Nanobody substitutions at a helix and strand site on an EthD domain

The target, an EthD domain-containing protein from Hypocreales, presents a site where helices lie beside an exposed strand. The chemical problem is to cover nonpolar side chains while also supplying hydrogen-bond partners for the polar backbone of that strand.

Target sequence: MAQVLIVYPSGPSFDLDYYLKKHMPLVSETWTSHGLLSWDVLTFQADAPYQVQATLYWESLEAFEKAAGQEGTAKIFADIPNYTTAQAVILKGKVVGKKSD

Starting nanobody (VHH): EVQLVESGGGLVKPGGSLRLSCAASGFTFSKYNMAWFRQAPGKEREFVSAIIFQVATVYADSVKGRFTISRDNAKNSLYLQMNSLRAEDTAVYYCAAIKSLEYLRPIVEDVDYWGQGTLVTVSS

Predicted complex (target, then binder):
């Protein structure tokens, strides 16, 4: 299983209501049938270098790369100006350790 | 040998249009993100536009609505249609190939291969 993090730097405006009510449902609609398992969105302290993060939980990094390359994905990226001008960082990772209690 | 060869630059009056092309060879074009950067005299190379994940277009704010990026994987080619050109668009334009993105908007440090550039001059 893999995680893809979309992290938005602080500074530019960010319309969180639009992001949660419009953008993330569009992400689900587009990618759930292509290996997107779930997502969460978090915010950071006001003085942090980043303001918003989406964590996308994927079956694999290969599934993400295939889904991202499909024509339907274009509308996800075209929607970004509706909520921010921040230049997101994309982090692609695998879980290599965890603690279960 | 990897090659990126830009063409289509030239002299144009303000308000005019140009179409840049970039012919790629020596790598699997369809597996790369592709971008245009530009460098004006005395300035740092700056991002213009990209196609990422094969389908998503990204534009610098200064060119949104005026420039259109496209690619043709069958021809191993990248294009930039530039309309409503302004004097501040004067620069050498570089084609860039990027295998792996760290940012949704490509930065110079992401670029694996650069072209030699094509000069665009917007002047009365």
């Amino acid at each position: 299983m893999a995680q893809v993090l979309i992290v938005y730097p602080s500074g530019p405006s960010f319309d969180l209501d639009y992001y949660l009510k419009k953008h993330m449902p569009l992400v689900s609609e587009t990618w759930t049938s292509h290996g997107l398992l779930s997502w969460d969105v978090l915010t950071f302290q006001a003085d942090a270098p980043y303001q918003v993060q989406a964590t996308l939980y994927w079956e694999s990094l290969e599934a993400f790369e295939k889904a991202a390359g499909q024509e339907g994905t274009a509308k996800i990226f075209a929607d970004i100006p509706n909520y921010t001008t921040a230049q997101a960082v994309i982090l692609k990772g695998k879980v290599v350790g965890k603690k279960s209690d | 040998e990897v090659q990126l060869v830009e063409s289509g630059g030239g002299l144009v009056k303000p308000g005019g249009s140009l179409r840049l092309s970039c012919a790629a060879s020596g790598f699997t074009f369809s597996k790369y993100n592709m971008a245009w950067f530009r460098q004006a005299p005395g300035k740092e190379r700056e991002f213009v536009s990209a196609i990422i994940f094969q389908v998503a277009t990204v534009y610098a704010d200064s060119v949104k609505g005026r420039f259109t990026i496209s690619r043709d994987n069958a021809k191993n080619s990248l294009y930039l249609q530039m309309n409503s050109l302004r004097a501040e668009d004067t620069a050498v334009y570089y084609c860039a190939a990027i295998k792996s993105l760290e940012y949704l908007r490509p930065i110079v440090e992401d670029v694996d291969y650069w072209g030699q550039g094509t000069l665009v001059t917007v002047s009365s």

All structures and effects here are computed predictions, and none is confirmed by experiment. Numbering is sequential along each chain and follows no antibody scheme.

At the start, the binder's CDR2 loop mainly faces the target helices through Phe53, Val55 and Ala56. Its CDR3 loop runs along the strand, where binder Glu102 and Leu104 form main-chain hydrogen bonds with target Ile90 and Ala88, respectively.

Round 1. V55R, E102V, Y103I and R105S together are predicted to bind worse than the start. The original residues touch both target regions, including Thr73, Ala74, Gln87 and Val89. The variant cannot be placed reliably, and no single substitution can be blamed.

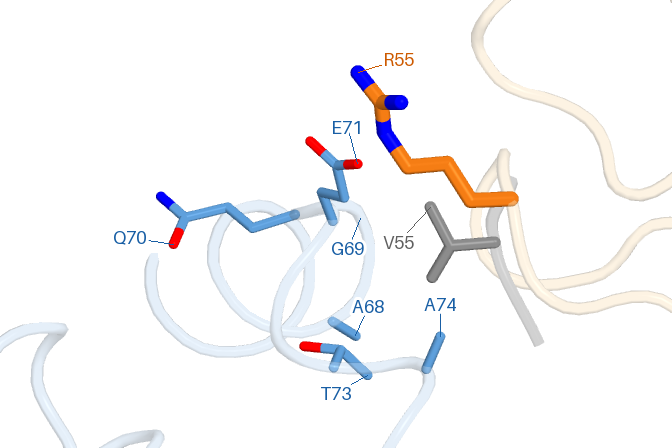
V55R near target Gln70, Thr73 and Ala74, with the old side chain in gray, the new one in orange and target residues in blue. These views use one predicted model apiece and draw its polar contacts as dashes; the text counts only contacts that most of the models share.

Round 2. F53I is predicted to bind worse than the start. Binder Phe53 rests against target Phe64, Ala68, Phe77 and Ile90, whereas the variant has no dependable docking. A smaller, β-branched side chain probably cannot cover this broad, partly aromatic patch.

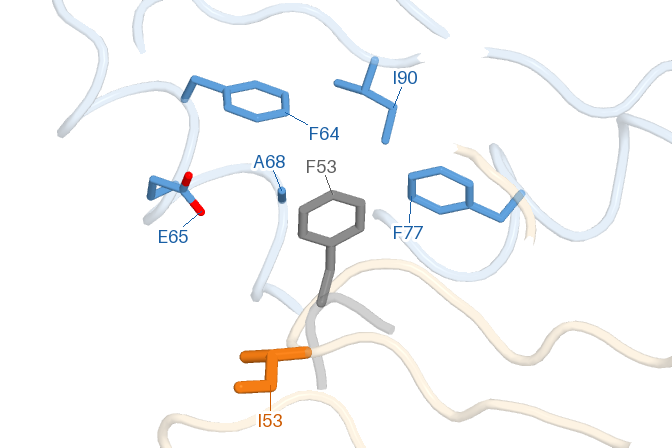
F53I, laid onto the earlier pose, near target Phe64, Ala68, Phe77 and Ile90.

Round 3. With F53L, the design is predicted to bind worse, and its placement is uncertain. Leucine is hydrophobic without being β-branched, so the likelier problem in both variants at this position is the missing aromatic ring.

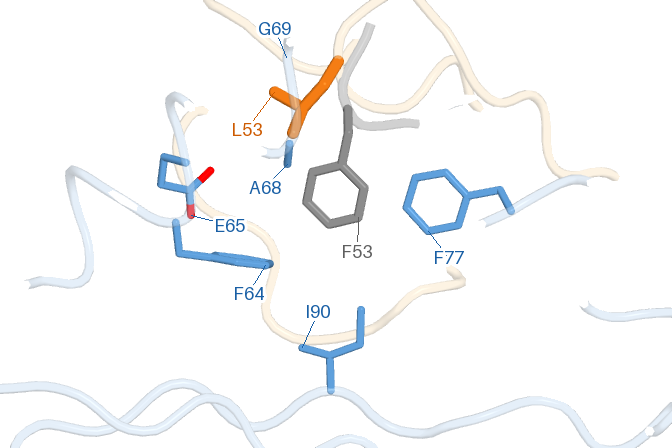
F53L beside target Phe64, Ala68, Phe77 and Ile90.

Round 4. E102K is predicted to bind better and becomes the running best. The main-chain hydrogen bond to target Ile90 persists, and binder Arg105 gains a backbone hydrogen bond to target Gln87. The lysine shows no salt bridge, so the charge reversal may act indirectly, perhaps through how CDR3 sits along the strand.

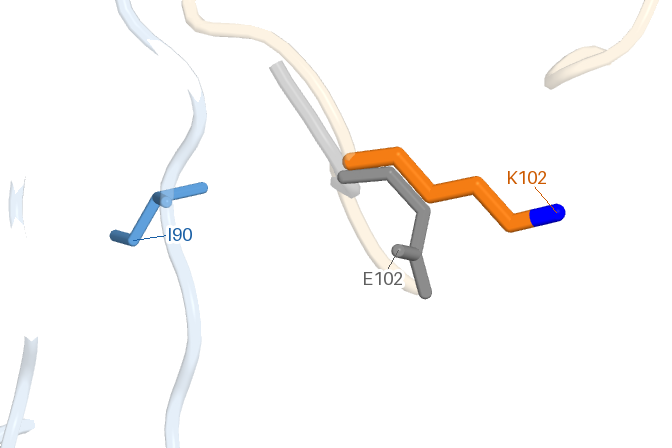
E102K next to target Ile90.

Round 5. Combining A56G, I98T, S100D and K102S gives a design predicted to bind far worse than the running best. Beforehand, binder Ala56 touches target Phe77 and binder Lys102 pairs with target Ile90, while the other two positions lack steady contacts. The new complex is poorly defined. Losing the alanine methyl or the recently added lysine could each contribute.

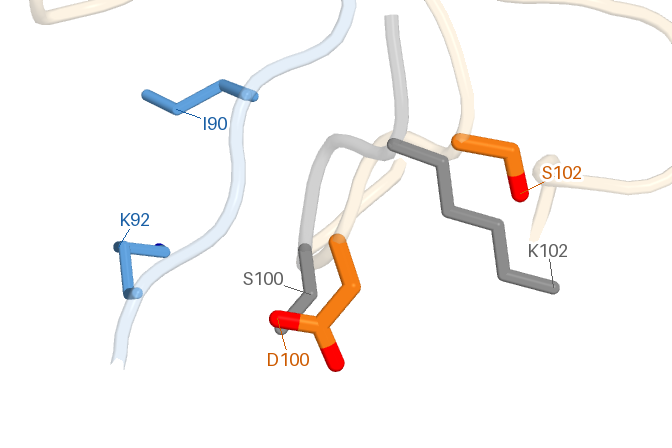
K102S and S100D, superposed on the earlier pose, with target Ile90 and Lys92.

Round 6. The set I52Y, Q54I, A56G and Y103R is predicted to bind far worse. It alters binder Ile52 and Ala56, both against target Phe77, and binder Tyr103, which covers target Gln87 and Val89. Disturbed packing around Phe77 is plausible, but there is no trustworthy geometry to confirm it.

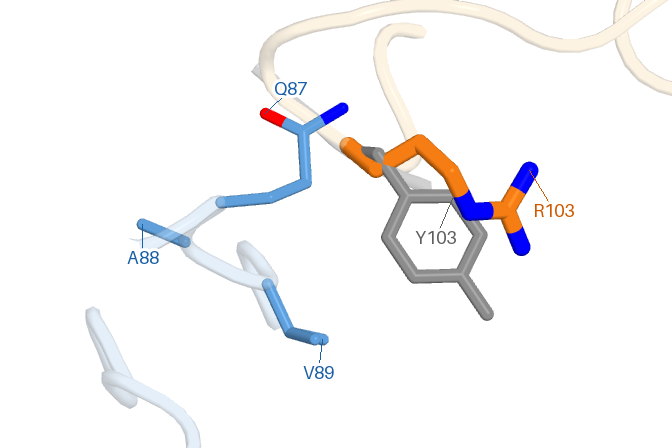
Y103R, laid onto the earlier pose, beside target Gln87, Ala88 and Val89.

Round 7. N33D is predicted to bind better and joins E102K in the running best. Neither asparagine nor aspartate at this CDR1 position keeps contact with the target, so the contacts do not explain the gain.

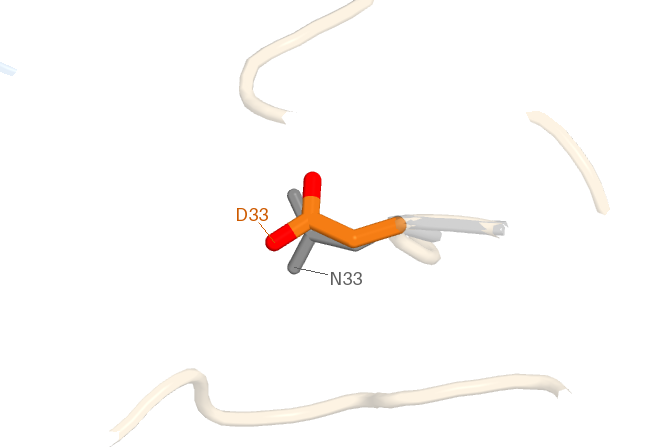
N33D, with no target residue near enough to draw.

Round 8. The Y103L variant is predicted to bind far worse. Leucine still meets target Val89 but gives up the tyrosine's contact with target Gln87, against which binder Arg105 now packs. The shorter reach may matter, though this modest change hardly explains so large a loss.

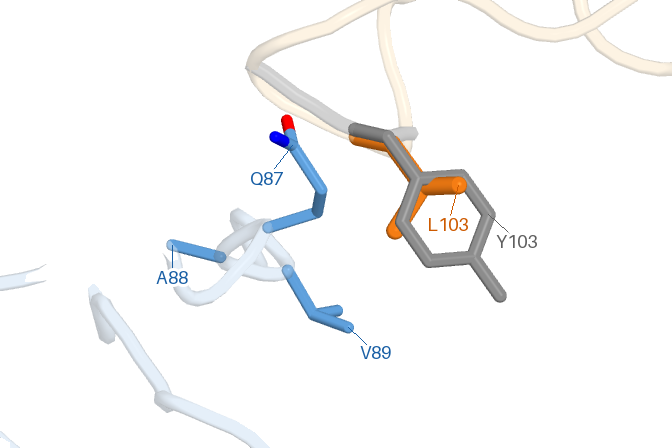
Y103L alongside target Gln87, Ala88 and Val89.

Round 9. V55L is predicted to bind worse. Valine lies against target Gln70, Thr73 and Ala74, while leucine shifts to Gly69, Gln70 and Glu71. The longer side chain seems to fit this part of the helical surface less well.

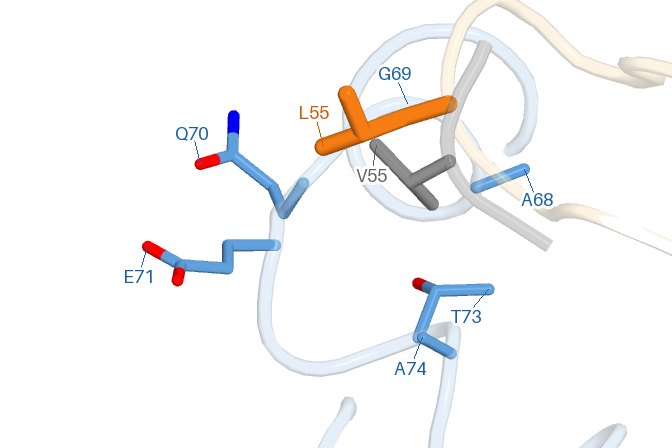
V55L near target Gly69, Gln70, Glu71, Thr73 and Ala74.

Round 10. I52V leaves predicted binding about the same and is not carried forward from this round. Valine touches target Phe77 as isoleucine does, and binder Arg105 picks up packing with target Gln87. The extra carbon of isoleucine appears dispensable.

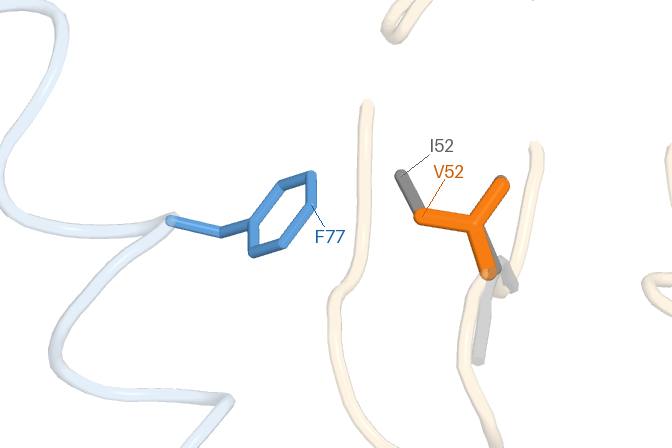
I52V beside target Phe77.

Round 11. With A56L, L101F, K102M and L104Y, the nanobody is predicted to bind far worse, and no reliable arrangement emerges. Binder Leu104 ordinarily sits among target Phe77, Ala88 and Ile90, with binder Ala56 also against Phe77. Enlarging both may crowd this region, although their effects cannot be separated from the other two.

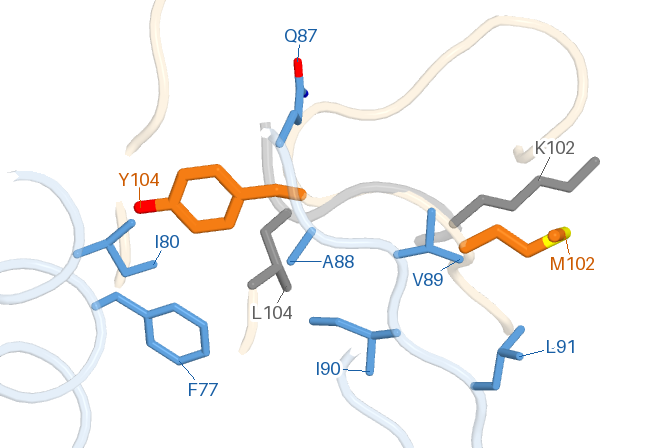
L104Y and K102M among target Phe77, Ile80, Ala88 and Ile90.

Round 12. I52V, Q54N, V58I and I107T together are predicted to bind better, and all four enter the running best. Binder Ile58 reaches target Phe77, where Val58 has no steady contact, and binder Val52 stays against the same ring. Binder position 54 still lacks a steady partner, and position 107 still only grazes target Gln87. The added packing is an attractive explanation, but V58I is not tested alone.

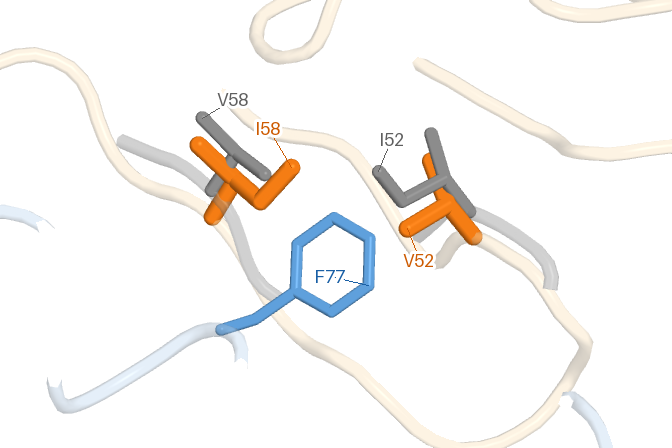
I52V and V58I around target Phe77.

Round 13. I58L is predicted to bind about equally well, and the running best keeps isoleucine. Leucine only brushes target Phe77, which suggests that close packing from this position is not the whole explanation for round 12.

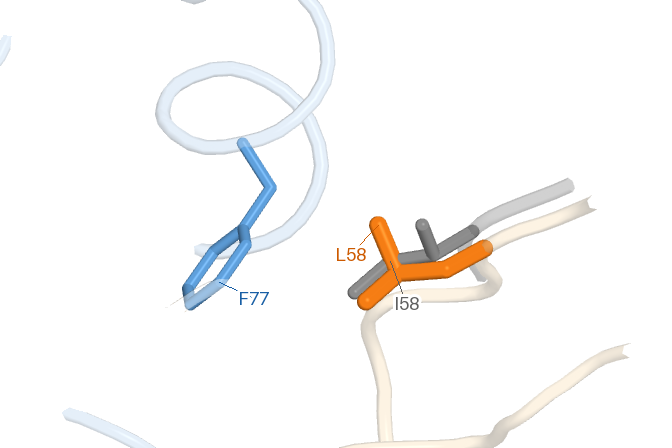
I58L next to target Phe77.

Round 14. A variant carrying K31R, D33N, V52I and Y103S is predicted to bind far worse and has no convincing placement. It undoes the favorable N33D and removes the ring that covers target Gln87 and Val89. Either could contribute, while round 10 makes V52I a less likely cause.

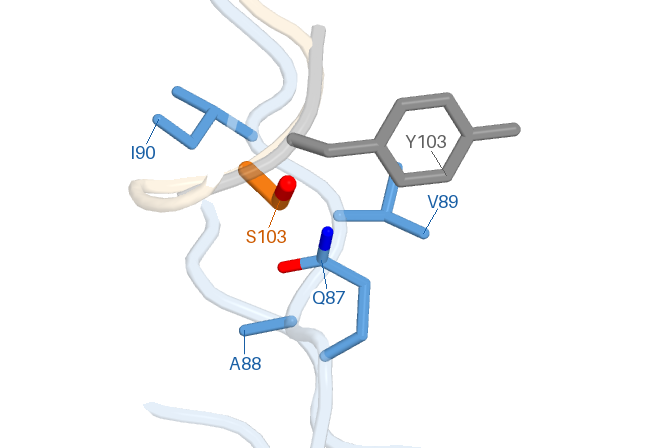
Y103S, superposed on the earlier pose, along target Gln87 to Ile90.

Round 15. V55Y, I58F, L101E and K102L are together predicted to bind far worse. In the running best, binder Val55 meets target Gly69, Gln70 and Thr73, and binder Ile58 and Leu101 meet target Phe77 and Ile90, respectively. The new contacts are uncertain, but bulky rings in CDR2 and a charge beside Ile90 are both plausible liabilities.

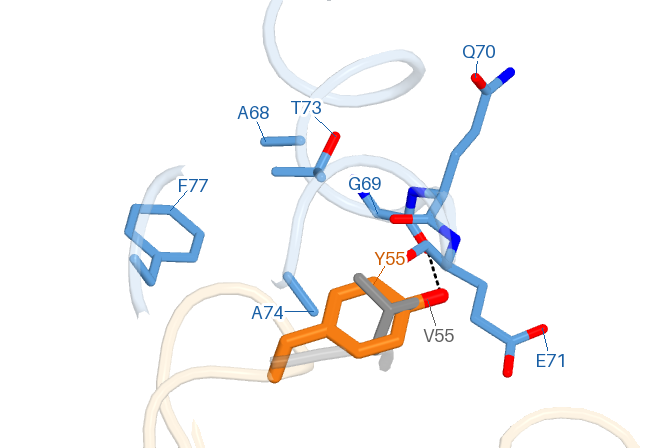
V55Y near target Gly69, Gln70, Thr73 and Phe77.

Round 16. The combination K99T, S100N, K102T and Y103R is predicted to bind far worse. The hydrogen bond from binder Ser100 to target Lys92 fades to a glancing contact, and binder Arg103 merely skims target Ala88 instead of covering Gln87 and Val89. Binder Ile58 and Leu101 lose their packing, and binder Arg105 its hydrogen bond. Binder Thr102 still pairs with target Ile90, so that backbone link seems insufficient to hold the surrounding contacts in place.

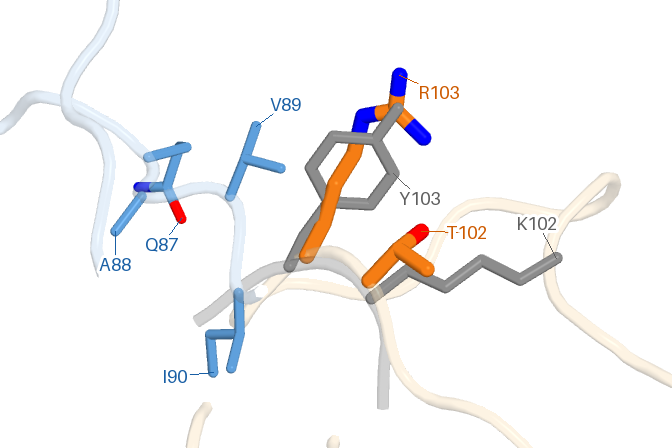
K102T and Y103R along target Gln87, Ala88, Val89 and Ile90.

Round 17. Y103R alone leaves predicted binding essentially unchanged, and tyrosine stays. Arginine keeps the contact with target Val89 but not Gln87, and binder Arg105 loses its backbone hydrogen bond. Lost Gln87 packing therefore seems insufficient to explain round 8, and a long side chain with a polar end may be what suits position 103. The losses in rounds 6 and 16 probably involve the accompanying substitutions.

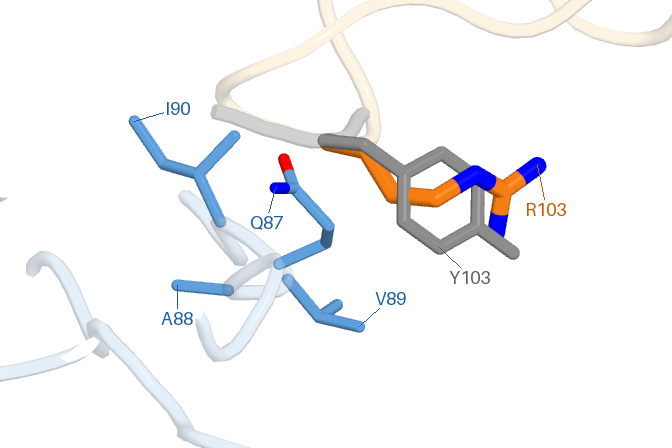
Y103R beside target Gln87, Ala88, Val89 and Ile90.

Round 18. Introducing V55L, L101F, L104M and R105N yields a design predicted to bind far worse, with no well-defined complex. V55L is already unfavorable alone. The others change residues that pack against target Phe77, Ala88 and Ile90 or hydrogen-bond to target Gln87, so several costs may add up.

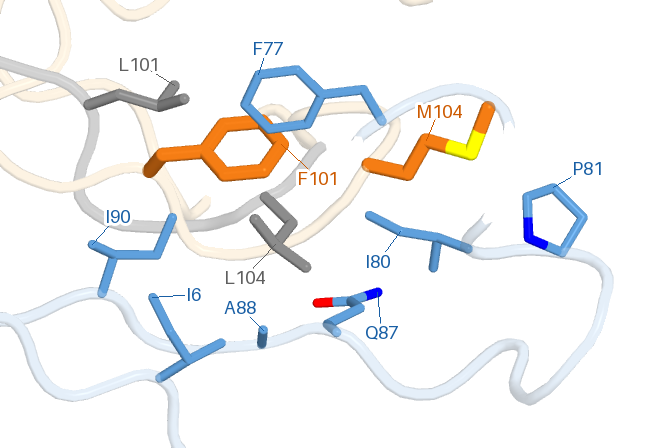
L104M and L101F among target Ile6, Phe77, Ile80, Ala88 and Ile90.

Round 19. L101D is predicted to bind far worse. Leucine lies against target Ile90, and the aspartate variant cannot be docked with confidence. A short, charged side chain probably forfeits that nonpolar contact and is costly to strip of water there.

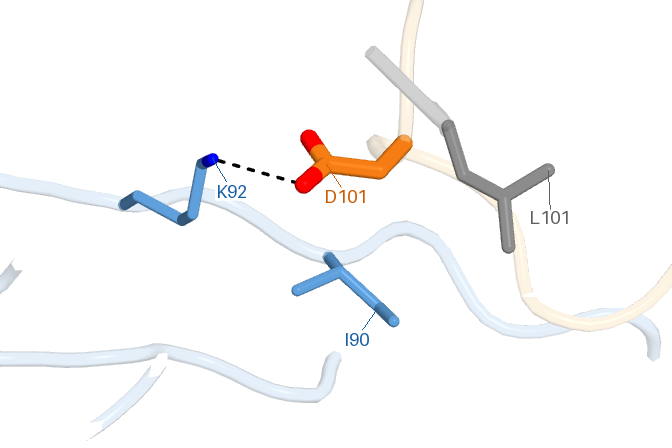
L101D near target Ile90 and Lys92.

The overall best is the design from round 12, carrying N33D, I52V, Q54N, V58I, E102K and I107T. It is predicted to bind far better than the start, and its interface is modelled with confidence.

Final sequence: EVQLVESGGGLVKPGGSLRLSCAASGFTFSKYDMAWFRQAPGKEREFVSAIVFNVATIYADSVKGRFTISRDNAKNSLYLQMNSLRAEDTAVYYCAAIKSLKYLRPTVEDVDYWGQGTLVTVSS

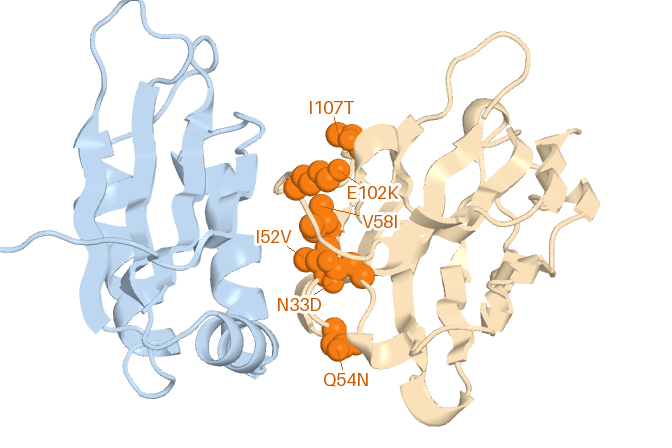
The whole final complex, with the target in pale blue, the binder in pale orange and side chains that differ from the start as orange spheres.

On the helical side, the predictions favor a hydrophobic CDR2 cluster around target Phe77. Binder Phe53, which also reaches target Phe64 and Ala68, is preferred over leucine or isoleucine. Aliphatic residues complete the binder's patch: valine or isoleucine at 52, alanine at 56, isoleucine or leucine at 58, and valine rather than leucine at 55, near target Thr73.

Along the strand, they favor main-chain pairing from binder positions 102 and 104 to target Ile90 and Ala88, with binder Leu101 and Leu104 covering Ile90. Binder Ser100 and Arg105 add flanking hydrogen bonds to target Lys92 and Gln87. In the binder, tyrosine or arginine suits 103, lysine is preferred to glutamate at 102, and aspartate is preferred to asparagine at 33 despite having no steady contact.

The clearest things to avoid in the binder are removing the ring at 53, aspartate at 101 and leucine at 103. Glycine or leucine at 56 and tyrosine or methionine at 104 also appear in designs predicted to bind far worse, but only alongside other substitutions, so those cautions are less certain.